# Shaping an antibody interface on an archaeal elongation factor

The target is a transcription elongation factor from Thermoprotei, possibly one domain of the full protein.

Target sequence: MGRRKKRRKIQKRVVRIPSVFQCPNCGSVSLSVEFSKADEPGYKTARISCGRCGLRAEYPSPVPDLYQAVDVYNKFIDLFEEGRIQVTFEKPSTGEGAAEEAGESGEGS

The binder is an antibody Fv, starting from: VH: QVQLVQSGAEVKKPGASVKVSCKASGYNSYISKLNWVRQAPGQGLEWMGWIRTIRDRTDYAQKVQGRVTMTADTSTSTAYMDLRSLRSDDTAVYYCARYILEKTRFVIAVWGQGTTVTVSS VL: DIVMTQTPLSLSVTPGQPASISCKSSQSLLDSNGFNLLYWYLQKPGQPPQLLIYEASNRFSGVPDRFSGSGSGTDFTLKISRVEAEDVGIYYCMQTYESPYTFGQGTKVEIK

The two are predicted to dock like this:
């Protein structure tokens, strides 16, 4: 899309590209994908974070420059649900997302 | 700590249906993915399928394909397994099981107490 | 489907002695990120399974250090360095490399 006022006819059709997604850990629509330049030309790295529960993950391999956040999100969901990705948690301001966390054994009754 | 509490034992006749519930409670009770596993008397563990709530997907073991429906109500943190057209070889203890975080990895470590379903004529 | 084969299927152990259980998969469980997607569970009488080992070799929190797992690819081993009375039950390996998830047949461990 182009210009704000001068091109009202082509004034952006605001394309609602999701900037946040539903987190598979806490269910909140707070998960974002951030891209950074990779060493190899034509590729970028992706990092995933949830603003609500503090989930963080690095996508395991660089992705092509044309990849969109939703493409990474879909593959991340598959990896997460299959247990094929490392995740960490940053302390969220609320703390709720860390509830499944360390120190609690399922056998502890 | 999250806990899974299942509905009580059921006795059914062949041809009937059973719906087993699995409620998550405690800290972070959101259900994003849940497995169902059953165990016939004196037998080993048999995976029945999983449900993933983010994109409303399921995957079922071939043996129960067409007879099972797995659903979840995320507002009540409760998942359900509905098994139809019951046969005597569906007699088993039915478990739900979910992932928890262990260090940097999610692992299937939290299991419900089990629901005994007996199918007899 | 990935077939999981456990040996032995039954094991009678003198208290304090070691035990070893083998699990073999019909195909590699090593994913492209280097994780072996293999679990070990203990099911005590009348209880649901409890997790002992995840990703072939990592001991789950709260599990005694006498339990250890090893192996990669298709061959995996669970070892109990000194079997105690509370270790009695049926041990299962399970793969989550692909659906359908599959278990070994189970290994019953008893005290003699």

The site on the target spans a loop from Gln22 to Gly27, a helix bearing Ile77, Asp78, Phe80, Glu81 and Glu82, and the following loop from Gly83 to Phe89. Antibody residues are marked heavy or light and numbered sequentially along each chain. All structures and binding outcomes here are computed, with nothing measured at the bench.

## The heavy chain's H3 and H1 loops

What does heavy I100L do, given that heavy Ile100 in CDR-H3 makes no lasting contact with the target? Predicted binding is essentially unchanged, and the start remains the working design. The pose shifts, but leucine finds no partner either, which may be why these similar side chains are interchangeable.

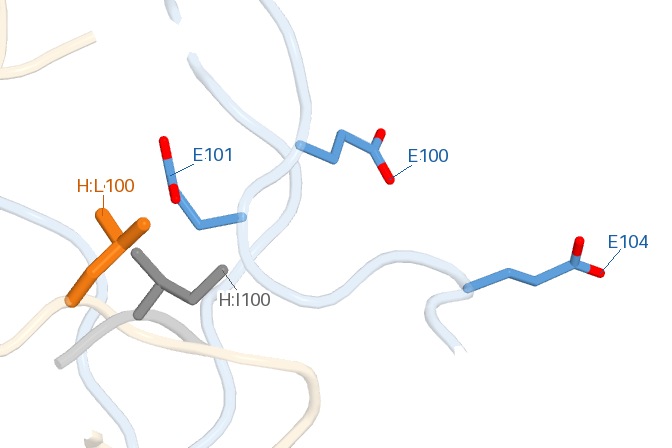
Heavy I100L is shown with target Glu100, Glu101 and Glu104, with the old side chain gray, the new one orange and the target's residues blue. The close-ups each come from a single predicted structure, whose polar contacts are dashed; the text follows the consensus of the predictions, so the two can differ.

How does heavy Y27V fare, replacing a CDR-H1 tyrosine that grazes target Gly95 and Ala98? It finishes about level in the prediction and is not kept. Valine has no steady contact, suggesting that the ring's glancing touch adds little.

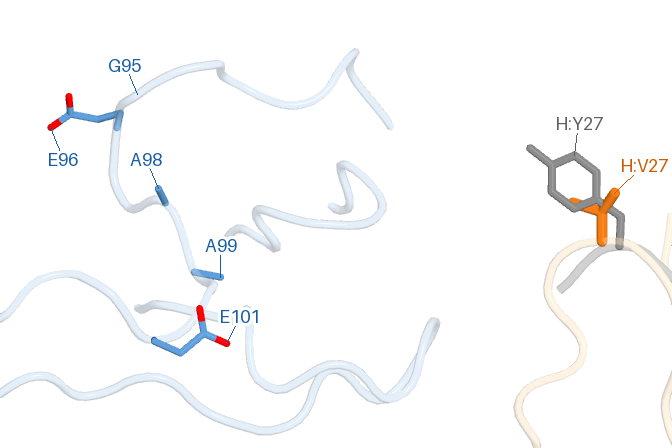
Heavy Y27V is shown with target Gly95, Ala98 and their neighbours.

## The target's helix and the Arg84 loop

What happens with heavy K33M + light Y97D? Heavy Lys33 in CDR-H1 lies against target Glu81 and hydrogen-bonds to its backbone, while light Tyr97 in CDR-L3 bonds to target Arg84 through its own backbone. Predicted binding is greatly improved, and both edits enter the working design. The methionine rests against target Phe80 and Glu81, and the aspartate keeps the backbone bond while adding a salt bridge to Arg84. Heavy Arg55 also gains a salt bridge to target Glu81. Nonpolar packing and charge pairing could both help, and this step cannot separate them.

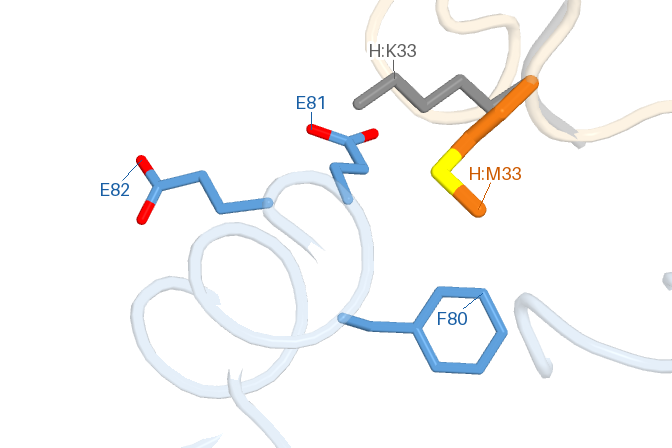
Heavy K33M is shown with target Phe80, Glu81 and Glu82.

What follows from light F35G, which removes a CDR-L1 ring that only brushes target Gln86? Predicted binding is weaker, so phenylalanine stays. Glycine makes no steady contact, and heavy Arg105 loses its hydrogen bonds to the backbone of target Gly83 and Ile85. Heavy Arg52 likewise loses its bond to the target's Glu81 backbone. The ring may help hold neighbouring side chains in place.

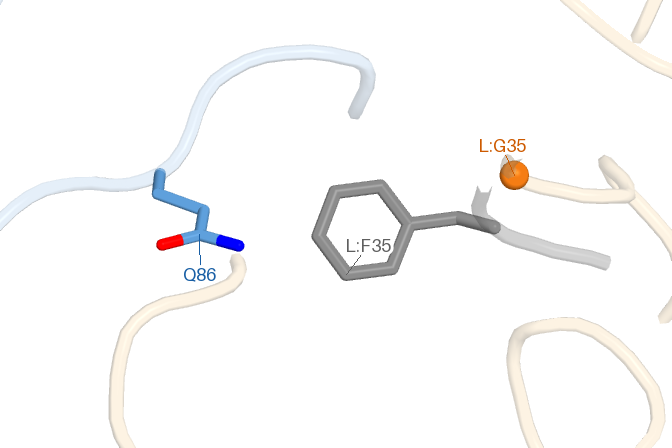
Light F35G is shown with target Gln86.

How does the helix receive heavy R55N? Heavy Arg55 in CDR-H2 forms salt bridges with target Asp78 and Glu81, leans on Ile77 and bonds to the backbone of Asn74. The variant comes out far behind in the prediction and is dropped. It cannot be placed reliably on the target, so its contacts are unknown. A short, neutral asparagine probably cannot replace arginine's reach and charge at this acidic surface.

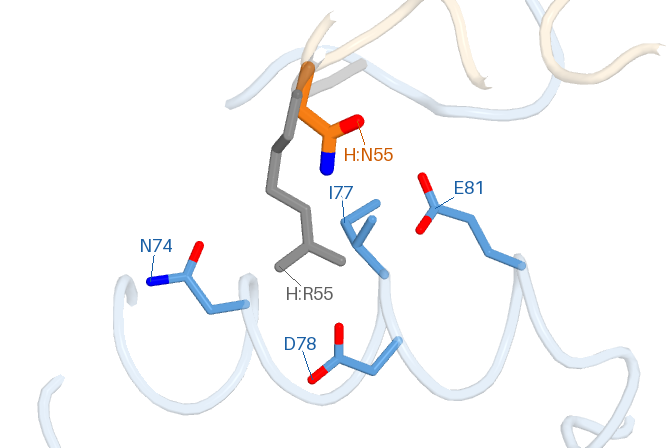
Heavy R55N is laid onto the earlier design's pose, beside target Asn74, Ile77, Asp78 and Glu81.

What about heavy R52L + light N33E? Heavy Arg52 in CDR-H2 meets target Glu81 through packing, a salt bridge and a bond to its backbone, and light Asn33 in CDR-L1 bonds to the backbone of target Arg84. Predicted binding is about the same, and neither edit is carried forward. Leucine sits against target Phe80 and Glu81, while the glutamate merely skims target Pro60. Heavy Ser32 and Trp50 also gain contact with the helix, so added packing may offset the lost polar bonds.

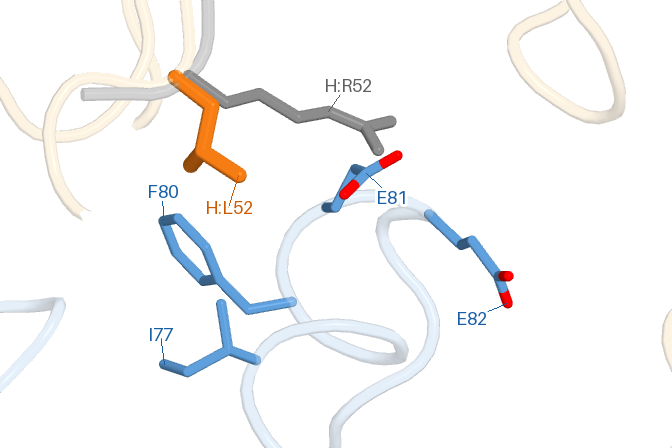
Heavy R52L is shown with target Ile77, Phe80, Glu81 and Glu82.

Where does light F35S land, putting a small polar group in place of the ring that brushes target Gln86? It is expected to be a much weaker binder and is set aside. Serine has no stable target contact, and heavy Arg105 again loses its bond to the target's Ile85 backbone. This fits a supporting role for the ring, though the contacts do not explain why serine costs more than glycine.

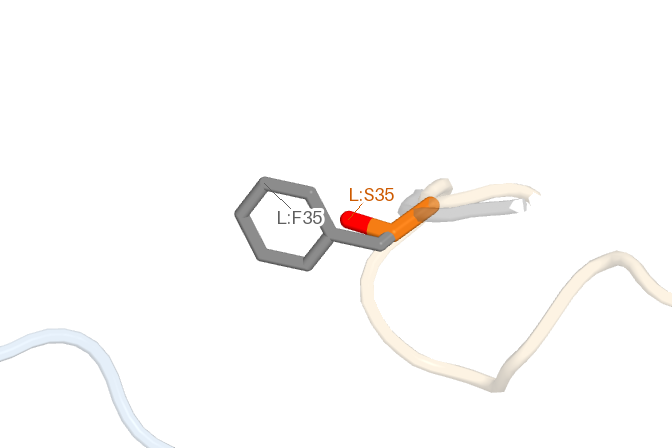
Light F35S is shown with the old binder laid onto the new pose and no target residue near enough to draw.

What is the effect of heavy R57P, at a CDR-H2 arginine that pairs with target Asp78? Predicted binding is sharply reduced, and the arginine is retained. No dependable pose emerges. Proline removes the positive charge and constrains the backbone, and either change could be responsible.

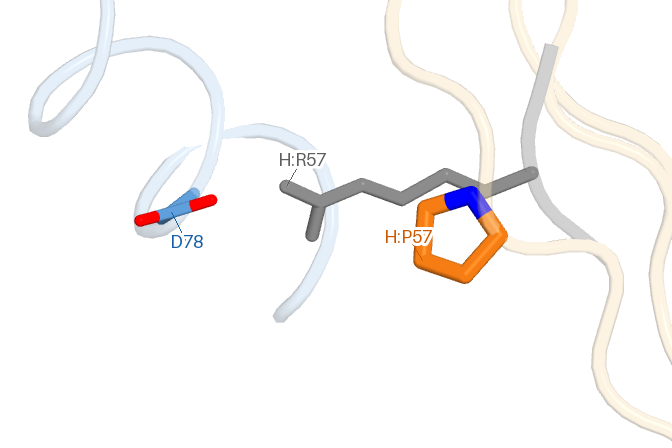
Heavy R57P is laid onto the earlier design's pose, beside target Asp78.

## Around target Phe80 and its flanking loops

How does heavy F106Q compare, changing a CDR-H3 ring that lies against target Phe80 and Val87? It comes out ahead in the prediction and becomes the working design. Glutamine still touches Phe80 and adds a hydrogen bond to its backbone. Heavy Arg52 and Tyr99 gain polar contacts with target Glu82, although some contacts with Glu81 disappear. The new bonds may help, or a slimmer side chain may simply fit better.

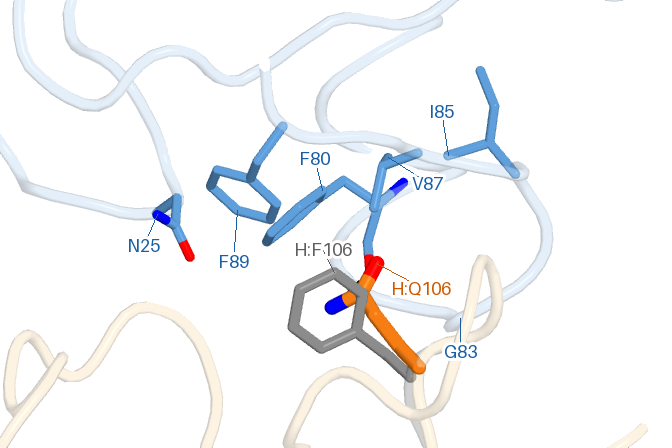
Heavy F106Q is shown with target Phe80, Gly83, Val87 and nearby residues.

What comes of heavy S32Y + R57H? Heavy Ser32 in CDR-H1 touches target Pro24 and bonds to its backbone, while heavy Arg57 now pairs with target Asp78 and Glu81. The variant scores far below the working design and is discarded. The pose shifts, with tyrosine contacting target Pro24, Phe80 and Glu81 and hydrogen-bonding to Glu81 instead of Pro24. Histidine holds no contact. Crowding, lost salt bridges or both could explain the drop.

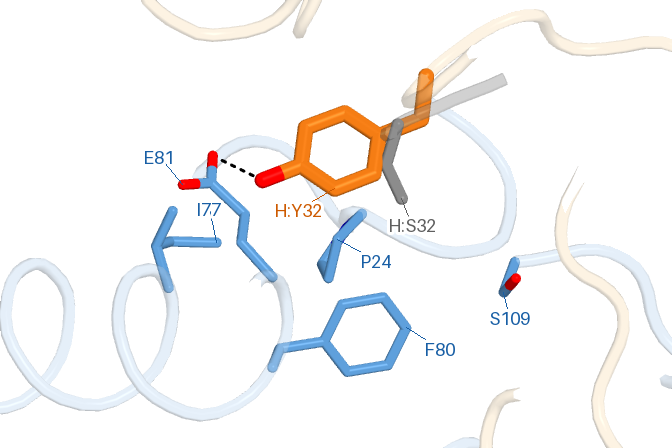
Heavy S32Y is shown with target Pro24, Ile77, Phe80 and Glu81.

What does heavy R52N change, now that heavy Arg52 lies along target Glu81 and Glu82 and forms a salt bridge with the latter? Predicted binding is far weaker, so arginine stays. Asparagine touches and hydrogen-bonds to Glu81, but heavy Tyr99 and Gln106 lose their bonds to the backbone of target Glu82 and Phe80. Since leucine is tolerated in the earlier paired step, the shortfall may lie in packing surface more than charge.

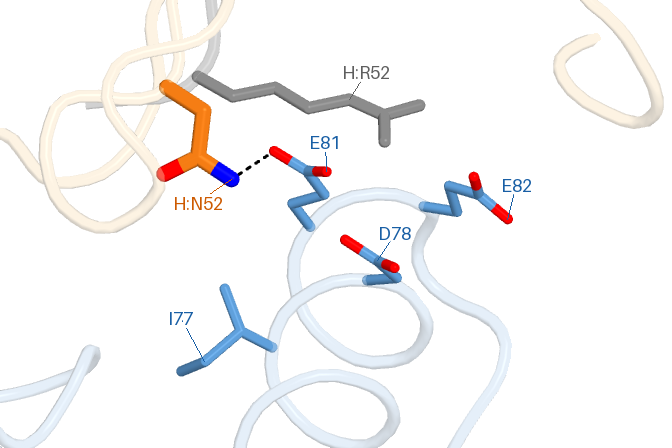
Heavy R52N is shown with target Ile77, Asp78, Glu81 and Glu82.

How does heavy N28S + T104L turn out? Heavy Asn28 in CDR-H1 hydrogen-bonds to target Asn25, and heavy Thr104 in CDR-H3 touches target Gln86 and pairs backbone to backbone with Val87. Predicted binding is reduced, and the pair is left out. Serine loses the link to Asn25, while leucine keeps threonine's contacts and also reaches target Thr88. The lost hydrogen bond is a plausible cause, but neither edit is tested alone.

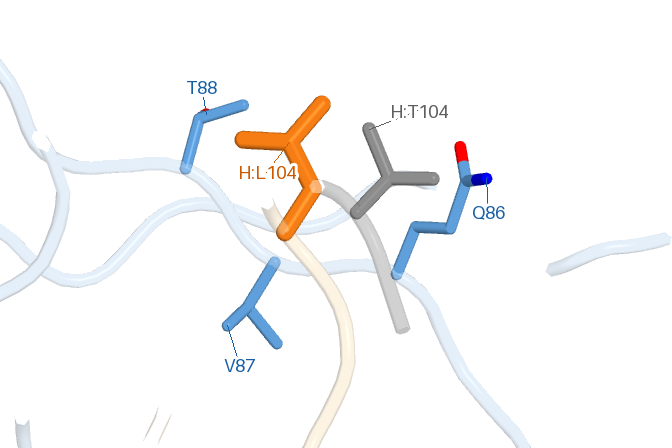
Heavy T104L is shown with target Gln86, Val87 and Thr88.

And heavy S32T + T53A? Heavy Ser32 is bonded to the backbone of target Pro24, and heavy Thr53 in CDR-H2 just reaches target Glu81. This step scores below the working design, which stands. The new threonine preserves serine's contacts, and alanine makes none. Heavy Tyr30 loses its packing against target Pro24 and Asn25, and heavy Arg52 its salt bridge to target Glu82. Either edit might nudge the loops, but the contacts give no firm explanation.

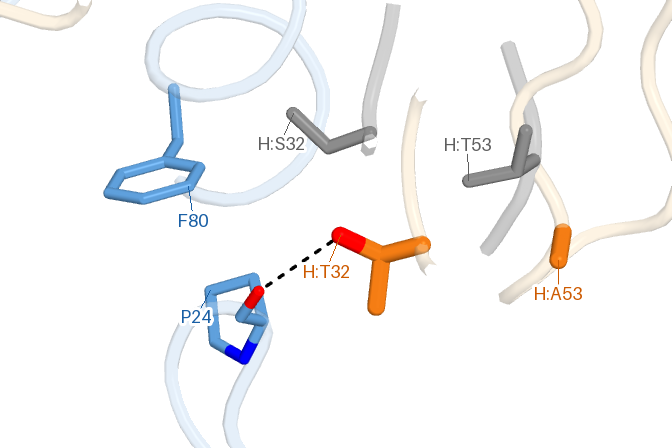
Heavy S32T + T53A is shown with target Pro24 and Phe80.

What does heavy S32M do alone, at the serine that touches and bonds to target Pro24? It falls behind in the prediction, and serine is kept. Methionine lies against target Pro24 and Phe80 but lacks the hydrogen bond, and heavy Tyr30 again loses contact with target Pro24 and Asn25. Together with the tyrosine and threonine variants, this suggests a tight spot suited to a very small hydrogen-bond donor.

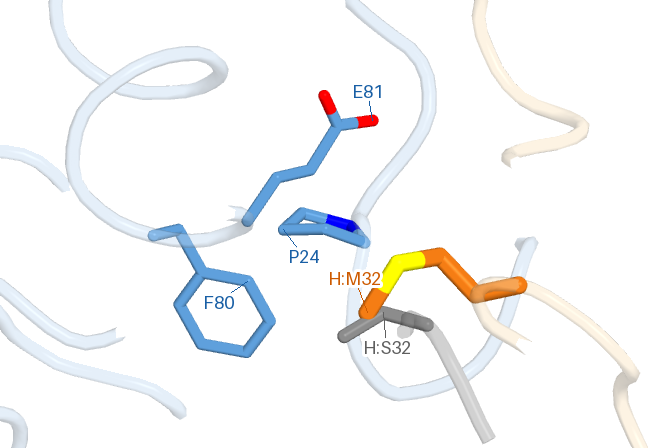
Heavy S32M is shown with target Pro24, Phe80 and Glu81.

What results from heavy Q106I, where the glutamine touches target Phe80 and bonds to its backbone? Predicted binding is stronger, and the edit joins the working design. Isoleucine gives up that bond but nestles against target Phe80, Gly83 and Val87. Heavy Met33 regains contact with target Phe80, and heavy Arg55 its salt bridge to target Glu81. Heavy Tyr30 and Arg52 lose the same contacts as in the previous two steps, so those losses alone do not decide an outcome. A compact nonpolar side chain probably fills this space better than either a ring or an amide.

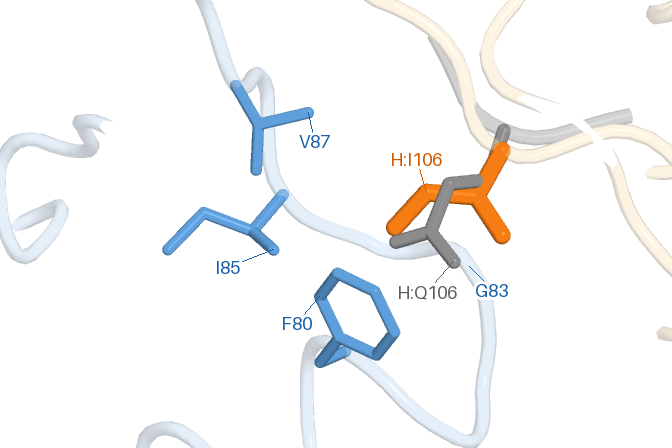
Heavy Q106I is shown with target Phe80, Gly83, Ile85 and Val87.

## The whole interface

The best design carries heavy K33M + heavy F106I + light Y97D and is expected to be a far stronger binder than the start.

Its sequence is: VH: QVQLVQSGAEVKKPGASVKVSCKASGYNSYISMLNWVRQAPGQGLEWMGWIRTIRDRTDYAQKVQGRVTMTADTSTSTAYMDLRSLRSDDTAVYYCARYILEKTRIVIAVWGQGTTVTVSS VL: DIVMTQTPLSLSVTPGQPASISCKSSQSLLDSNGFNLLYWYLQKPGQPPQLLIYEASNRFSGVPDRFSGSGSGTDFTLKISRVEAEDVGIYYCMQTDESPYTFGQGTKVEIK

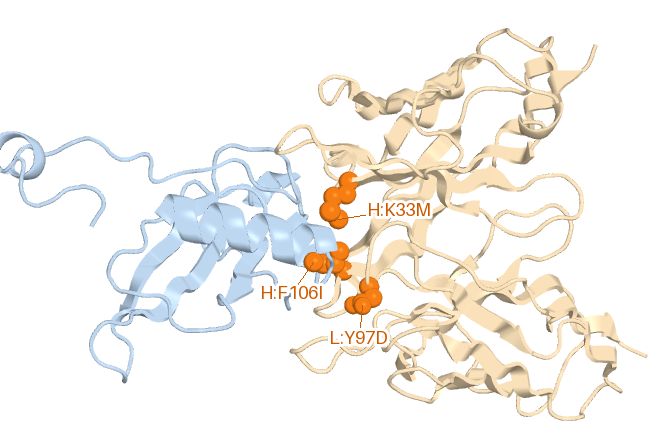
The final complex shows the target in pale blue, the binder in pale orange and the side chains that differ from the start as orange spheres.

The predictions favor a nonpolar centre flanked by complementary charges. At target Phe80, heavy position 106 does best with isoleucine, then glutamine, then phenylalanine. Heavy Met33 beside that centre and light Asp97 opposite target Arg84 are favored as a pair. The acidic helix calls for long, positive heavy Arg55 and a side chain with ample packing surface at heavy position 52. Heavy Arg57 is also worth keeping, although it has no steady contact in the final model.

On the target's loops, the predictions favor small heavy Ser32 at Pro24, heavy Asn28 at Asn25, and preserved bonds from heavy Thr104 and Arg105 to the target backbone, with aromatic light Phe35 as likely support. They argue against bulk at heavy position 32, asparagine at heavy 52 or 55, proline at heavy 57, and shrinking light Phe35 merely because it makes so little direct contact.